# Designing an antibody Fv against a MerR-type helix-turn-helix protein

The target is an HTH merR-type domain-containing protein from Nocardiopsaceae, possibly just one domain of it. Its site combines a highly charged C-terminal helical stretch with neighboring loops.

Target sequence: MNDDLDPDLYTYAAEAARIVGVHSTTLREWERRGIIRCLRTPGNWRMFRLGDLYNLRDIRQDEQEAKR

Starting Fv: VH: QVQLVQSGAEVKKPGASVKVSCKASGYTLRSYYIHWVRQAPGQGLEWMGTISLKRREKNYAQKFQGRVSMTRDTSTSTVYMELSSLRYEDTAVYYCARTRPKSLEQLPAVNPQTIAYWGQGTLVTVSS VL: QSVLTQPASVSGSPGQSITISCTGTSSDIGGYNVFSWYQQHPGKAPKLMIYEDNKQNSGVSSRFSGSKSGNTASLTISGLQAEDEADYYCFSEDGTTVYVFGGGTKLTVL

Predicted complex (target, then binder):
Amino acid sequence: MNDDLDPDLYTYAAEAARIVGVHSTTLREWERRGIIRCLRTPGNWRMFRLGDLYNLRDIRQDEQEAKR
Amino acid sequence: QVQLVQSGAEVKKPGASVKVSCKASGYTLRSYYIHWVRQAPGQGLEWMGTISLKRREKNYAQKFQGRVSMTRDTSTSTVYMELSSLRYEDTAVYYCARTRPKSLEQLPAVNPQTIAYWGQGTLVTVSS
Amino acid sequence: QSVLTQPASVSGSPGQSITISCTGTSSDIGGYNVFSWYQQHPGKAPKLMIYEDNKQNSGVSSRFSGSKSGNTASLTISGLQAEDEADYYCFSEDGTTVYVFGGGTKLTVL
């Protein structure tokens, strides 16, 4: 069993980018394209579901391993 | 080569439970999910839920909430679907199915978990 | 619950083209959903033909093509052959909570 947190928790964009292993600008571009969705706080900050971030991280890591 | 091998046919009485196994042989990835889909005799396909092979994420169809439990054993690359409180209308072939490989460069707007590879199916018959 | 409507049956003659429709009629199926298509011969597991609306799965004949307009997906089979006689299911997903099959369409090749 991997040790990722509860996938239904949310986090902000900086931590989200670190989880996926991409720059925050890439994450924002993905959100604009609909590849990942976010919720907005009352203060208009993006919050991302951890499960969605883990899925993108997994896809990216799987691609990197396939290219070796 | 991807292979999904399911446990054998079962006959159950109403009110019992059934647990069907699905062993994924071959290469497994972090991003793979297993869907469970059933098909009653002469009927269409019905999605039951999905479970991640390597993470604890699960999603059940609302129709089966409270009756279905999906679990996995990562050491054997095996997933299980348990359906409780069986009724006659639960008689069906139960399929496990695995998602296709994905590429970040080619993802559509929704990041789907598209079914690509199917197990052979497990007939569960509920009869008195 | 989400609903996808397909015609119960369609038919065509060898060499003809036919199209099978799949329409989402509930509010949770819309322009963000992607569709896939599955072929099922009697007694066999389904086989993925088209994914992400219009992409052909590996090893699938170019005679099979898919398209989407709004909440309606279409599978087109050109140059019908006898082995195309099967049941066809559309499947819609939004990447989160919506996962639903259409009711299926029986294709008869006359």

All structures and outcomes here are computed, and none has been tested in the lab. Numbering runs sequentially along each chain. Binder residues are marked heavy or light, and unmarked residues are the target's.

## The heavy chain along the acidic helix

Trial 1 makes heavy L29K/P108V, and computed binding goes up. The starting Fv has no reliable placement on the target, but this variant does. Heavy K29 rests against D62, while heavy V108 grazes R33 and I35. Lysine plausibly suits the acidic surface, though either change could be responsible. This becomes the running best.

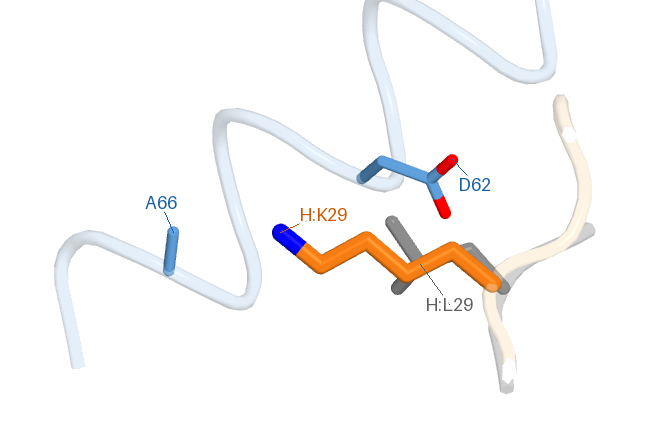
Heavy L29K near D62 and A66, with the old side chain gray, the new one orange and target residues blue. Dashes in these pictures mark polar contacts in a single prediction; the discussion ignores those that don't recur across predictions.

Trial 2, heavy S31R/L107Q, is a large predicted loss. In the running best, heavy S31 nestles against D58 and I59 and hydrogen bonds to D62, while heavy L107 lies on I35. The variant has no dependable pose. Arginine may crowd the serine's spot, and glutamine is a poorer partner for isoleucine.

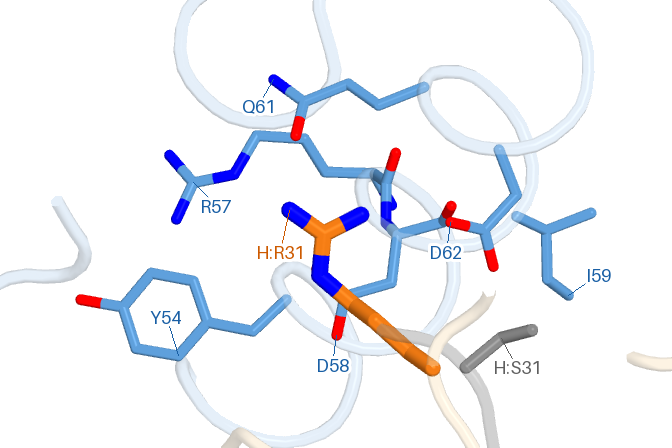
Heavy S31R overlaid on the earlier pose, near D58, I59 and D62.

Trial 3 combines heavy R55T/L107I with light D94N, and predicted affinity falls sharply. Heavy R55 forms a salt bridge with D58, despite the like charge of R57 nearby, and threonine cannot replace it. Heavy L107 is also reshaped, and light D94 loses its charge beside R37. No pose is convincing.

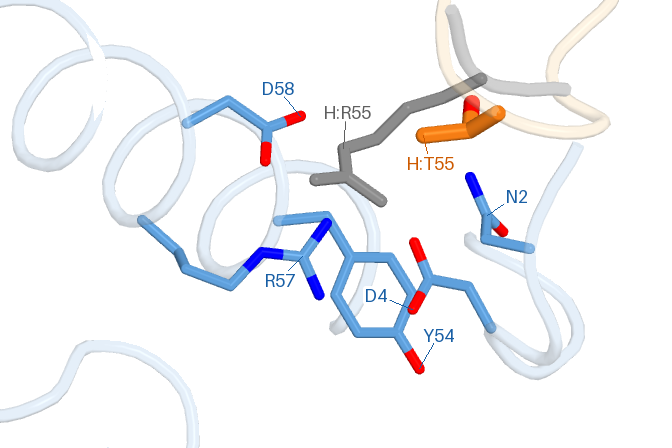
Heavy R55T near Y54, R57 and D58.

In trial 4, heavy K29L/S103L/V108G, computed binding goes down steeply. The changes remove the lysine beside D62, put leucine where serine meets the charged E63, and replace a valine at the periphery with flexible glycine. Any of these might explain why the placement becomes uncertain.

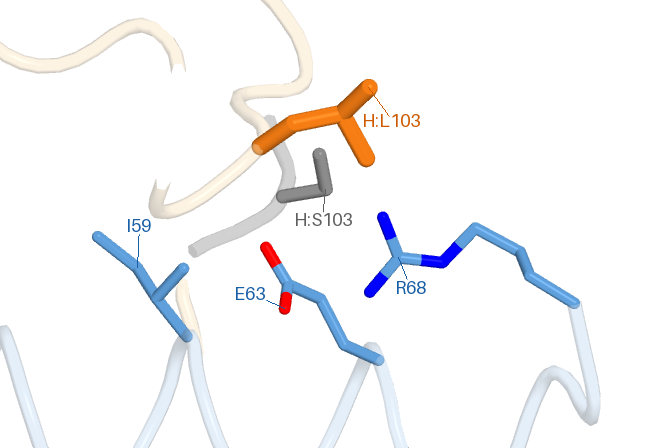
Heavy S103L near I59, E63 and R68.

Trial 5, heavy R30Y/R55K/E105M, is computed to be strongly unfavorable, with no reliable pose. Heavy R30 makes salt bridges to D62 and E65 and a hydrogen bond to Q61, and neutral tyrosine gives up that charge pairing. It seems the likeliest cause, since heavy K55 stays positive and heavy E105 only skims E63.

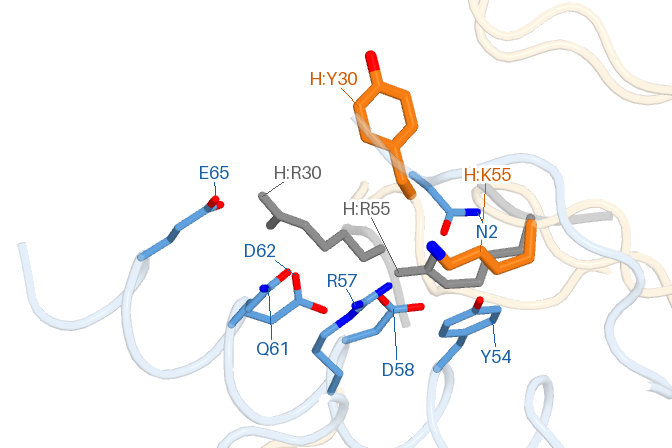
Heavy R55K and R30Y overlaid on the earlier pose, near D58, Q61, D62 and E65.

## CDR-H3 around the target's I59

Trial 6, heavy R30N/L104F, is expected to reduce affinity. Heavy L104 sits against W30, I59 and R60, with its backbone hydrogen bonded to E63. A rigid ring may fit there poorly, but heavy position 30 also loses its charge again. The model cannot place the variant with confidence.

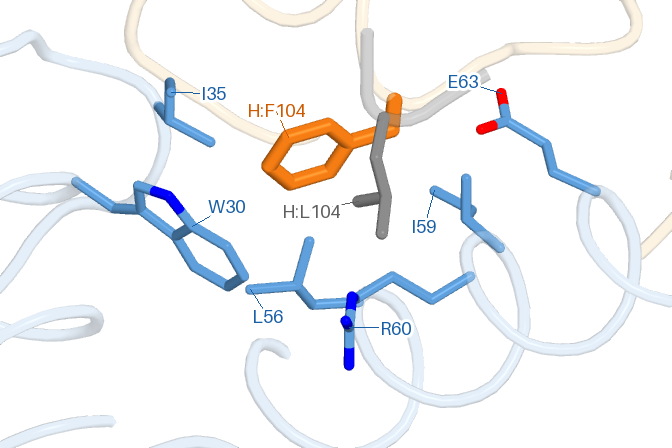
Heavy L104F near W30, I59, R60 and E63.

With heavy L104S/L107V in trial 7, predicted affinity falls. Both leucines shrink, presumably leaving less nonpolar surface to cover I59 and I35, and no clear pose remains.

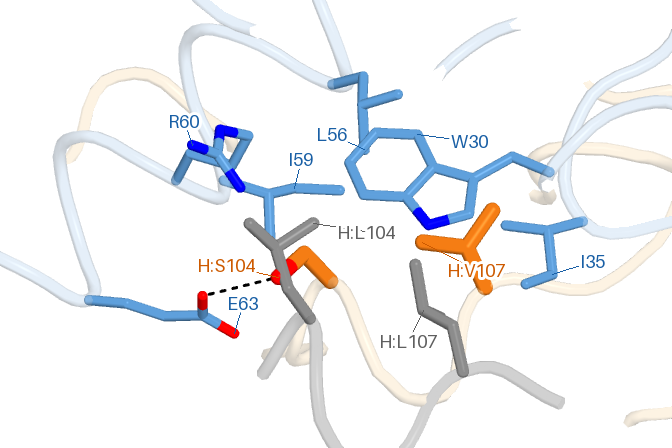
Heavy L104S and L107V near W30, I35 and I59.

Trial 8, heavy S31D/L104R/V110T, brings a large predicted loss and an unresolved pose. On the earlier footing, the aspartate would face D58 and D62, and the arginine would neighbor R60, so repulsion is plausible at both. The threonine adds polarity where valine brushes G34 and I35.

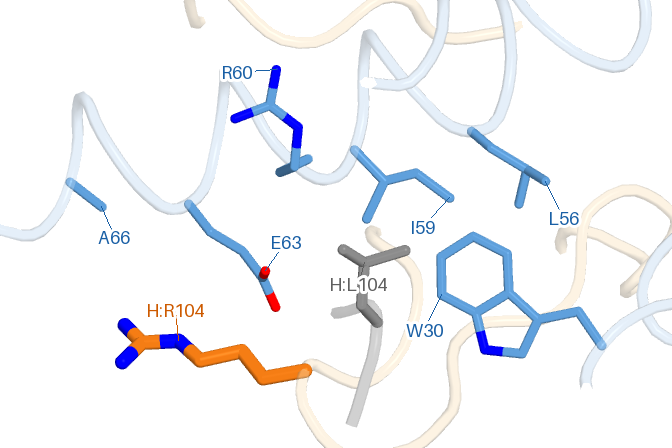
Heavy L104R overlaid on the earlier pose, near W30, I59 and R60.

Trial 9 makes heavy K29N/L104W, and computed binding goes down a long way. The positive charge beside D62 disappears, and tryptophan may be too bulky for the leucine's space. With no trustworthy pose, the two effects cannot be separated.

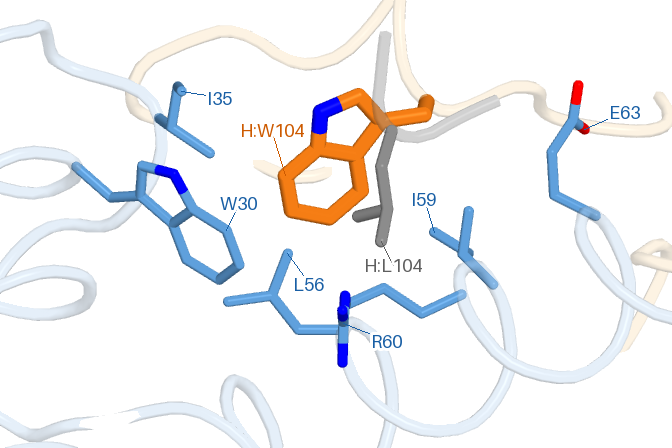
Heavy L104W near W30, I59 and R60.

Trial 10, heavy S103D/N111D, is expected to reduce affinity greatly. Heavy S103 touches E63, and heavy N111 lightly meets I35, N55, L56 and I59. Carboxylates probably suit neither an acidic neighbor nor a largely nonpolar patch, and the variant finds no secure placement.

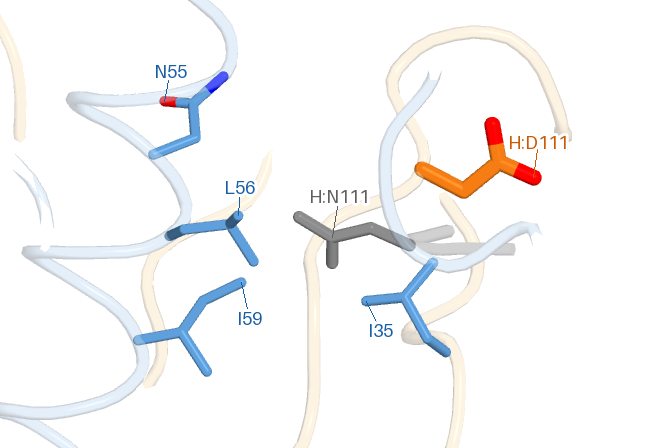
Heavy N111D near I35, N55, L56 and I59.

## Both chains around I35, R37 and N55

Trial 11 combines heavy S103N/A109N with light T97N for a large predicted gain. Light N97 hydrogen bonds to R37, where threonine had no steady contact. The new heavy asparagines make only slight contact, but heavy L107 now reaches I59, and heavy V110 settles on I35 with a backbone-to-backbone hydrogen bond. A better-seated CDR-H3 may explain the gain, though no single change can claim it. All three carry into the running best.

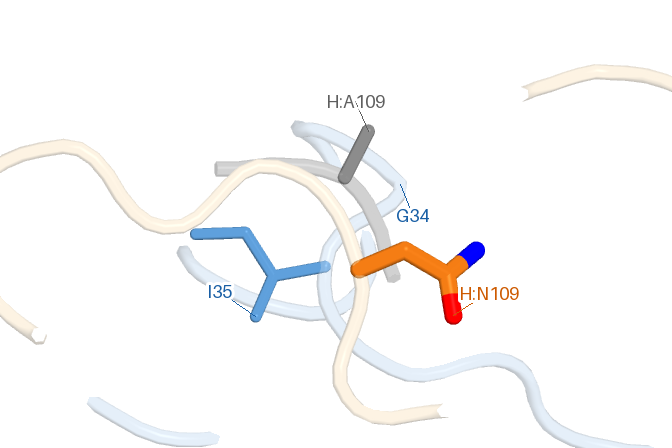
Heavy A109N near G34 and I35, with the old binder overlaid on the new pose.

After heavy Y33L/L104N in trial 12, predicted affinity falls substantially. Leucine can offer neither the ring nor the hydrogen bond that heavy Y33 gives N55. Asparagine, meanwhile, puts a polar group into the space beside W30 and I59. The pose becomes unreliable.

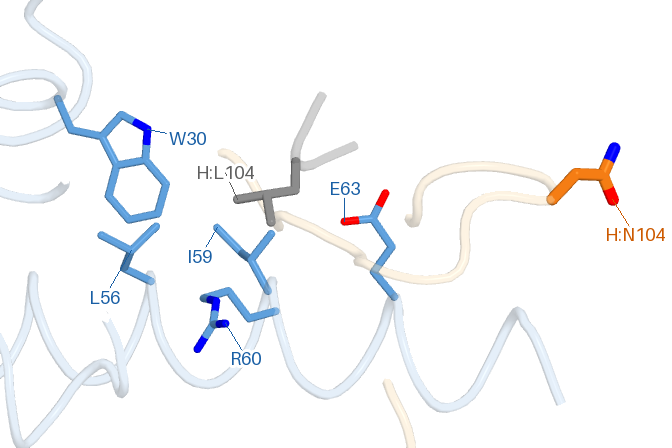
Heavy L104N overlaid on the earlier pose, near W30, I59 and R60.

Trial 13, heavy Y33W with light G30R, is computed to be favorable. Tryptophan stays against N55 without tyrosine's hydrogen bond, so that bond appears dispensable. Light R30 just reaches R37. Elsewhere, heavy R56 gains contact with D4, heavy R30 loses its hydrogen bond to Q61, and heavy E105 approaches the like-charged E63. These mixed shifts do not clearly explain the gain. The variant is the new running best.

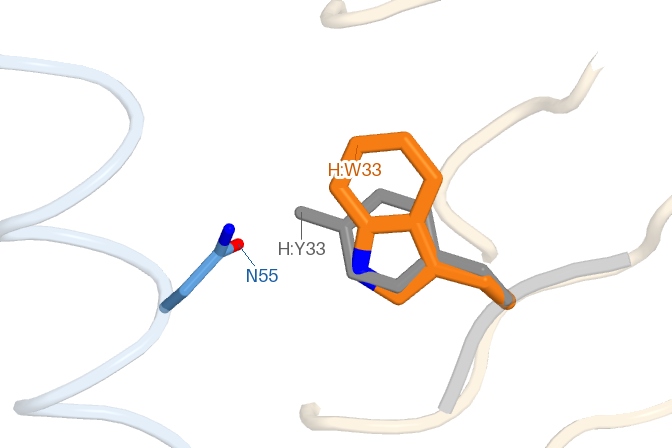
Heavy Y33W beside N55.

## The rim of the interface

Trial 14, heavy K29R/E57Y/K102V, is a large predicted loss. Heavy Y57 still lies on P7 but lacks glutamate's salt bridge to R49, and heavy V102 keeps the contact with I59. Heavy R29 does not hold D62 as lysine did, while heavy R30 loses its D62 salt bridge and its contacts with D58 and Q61. Broken charge pairs are the likely cost.

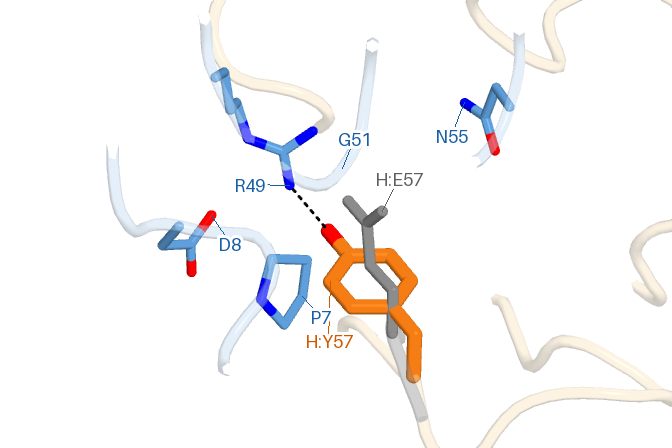
Heavy E57Y near P7 and R49.

In trial 15, heavy S31Y/P112V with light G95A, computed binding goes down. Tyrosine keeps the backbone hydrogen bond to D62 but not serine's side-chain bond, and heavy K29 and R30 lose contacts along the helix. Light A95 drops glycine's backbone bond to R37, and heavy V112 loses a faint touch on N55. New contacts from heavy K54 to D58 and light D94 to R37 apparently do not compensate.

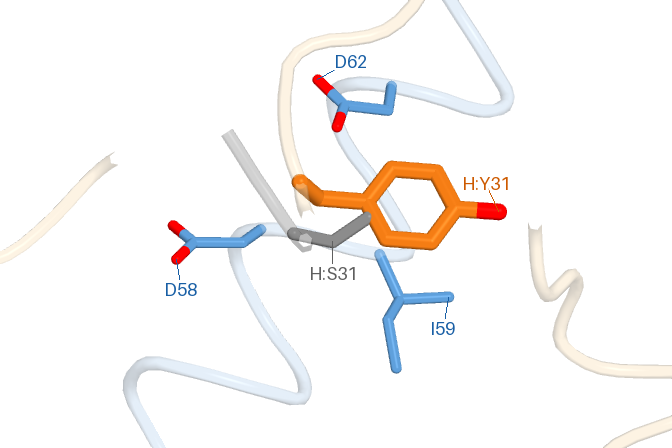
Heavy S31Y near D58, I59 and D62.

Trial 16, heavy N111Q with light R30V, is expected to reduce affinity. Glutamine gains a hydrogen bond to D52, while both positions give up marginal contact with R37. The contacts offer no clear reason, and an extra hydrogen bond evidently does not guarantee a predicted gain.

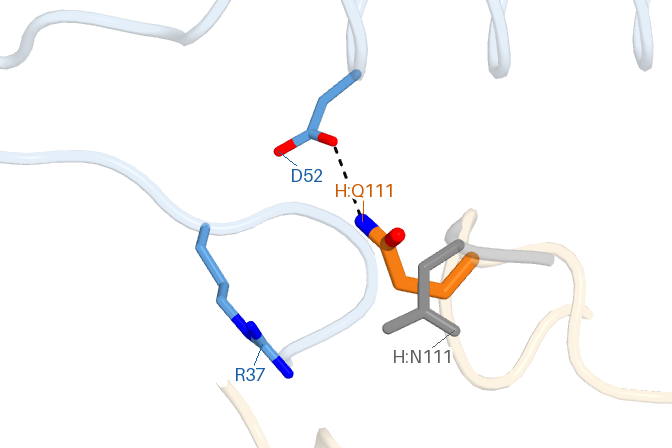
Heavy N111Q near R37 and D52.

Trial 17, heavy N109R with light Y32F, is computed to be unfavorable. Heavy R109 makes only glancing contacts, including the like-charged R33. Without its hydroxyl, the light-chain ring lies on R33 and G34 instead of G34 and R37, and light E93 loses its salt bridge to R37. That weaker hold on R37 may outweigh a new hydrogen bond from heavy R55 to the D3 backbone.

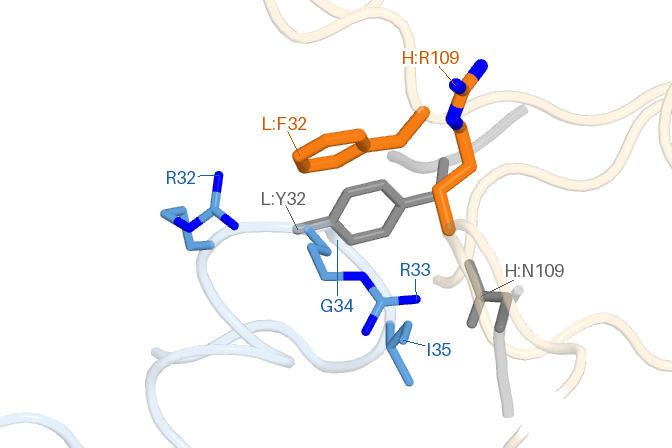
Light Y32F and heavy N109R near R33, G34 and I35, with the old binder overlaid on the new pose.

## What this target wants

The best design overall comes from trial 13 and carries heavy L29K/Y33W/S103N/P108V/A109N with light G30R/T97N. Its predicted binding is far better than the starting Fv's, although the modelled interface is only moderately confident.

Final Fv: VH: QVQLVQSGAEVKKPGASVKVSCKASGYTKRSYWIHWVRQAPGQGLEWMGTISLKRREKNYAQKFQGRVSMTRDTSTSTVYMELSSLRYEDTAVYYCARTRPKNLEQLVNVNPQTIAYWGQGTLVTVSS VL: QSVLTQPASVSGSPGQSITISCTGTSSDIRGYNVFSWYQQHPGKAPKLMIYEDNKQNSGVSSRFSGSKSGNTASLTISGLQAEDEADYYCFSEDGTNVYVFGGGTKLTVL

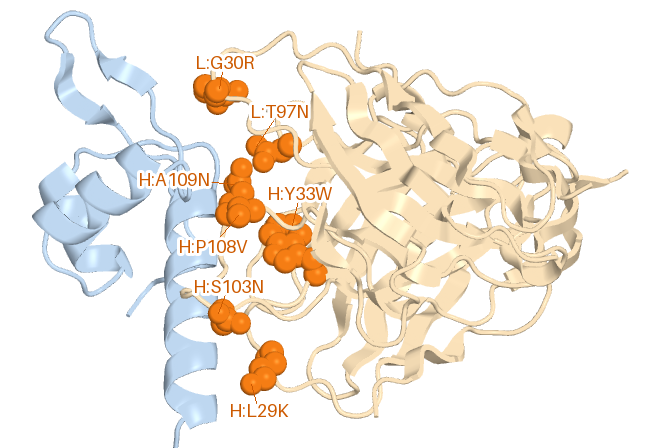
The final complex, with the target pale blue, the binder pale orange and side chains that differ from the start as orange spheres.

Every trial changes several residues, so preferences at single positions are inferences. Along the acidic helix, the predictions favor heavy K29 and R30 facing D62 and E65, a small hydrogen-bonding serine at heavy 31, and an aromatic ring at heavy 33 against N55. In CDR-H2 they favor complementary charges, with heavy R55 pairing with D3 and D58, and heavy E57 with R49.

The nonpolar patch around I35, L56 and I59 suits medium aliphatic side chains: heavy L104, L107 and V110. On the light chain, Y32, E93 and the G95 backbone hold R37.

The predictions argue against adding acids near D58, D62 or E63, breaking the salt bridges, or enlarging heavy S31. Replacing either CDR-H3 leucine also looks risky, since every variant that does so is a predicted loss.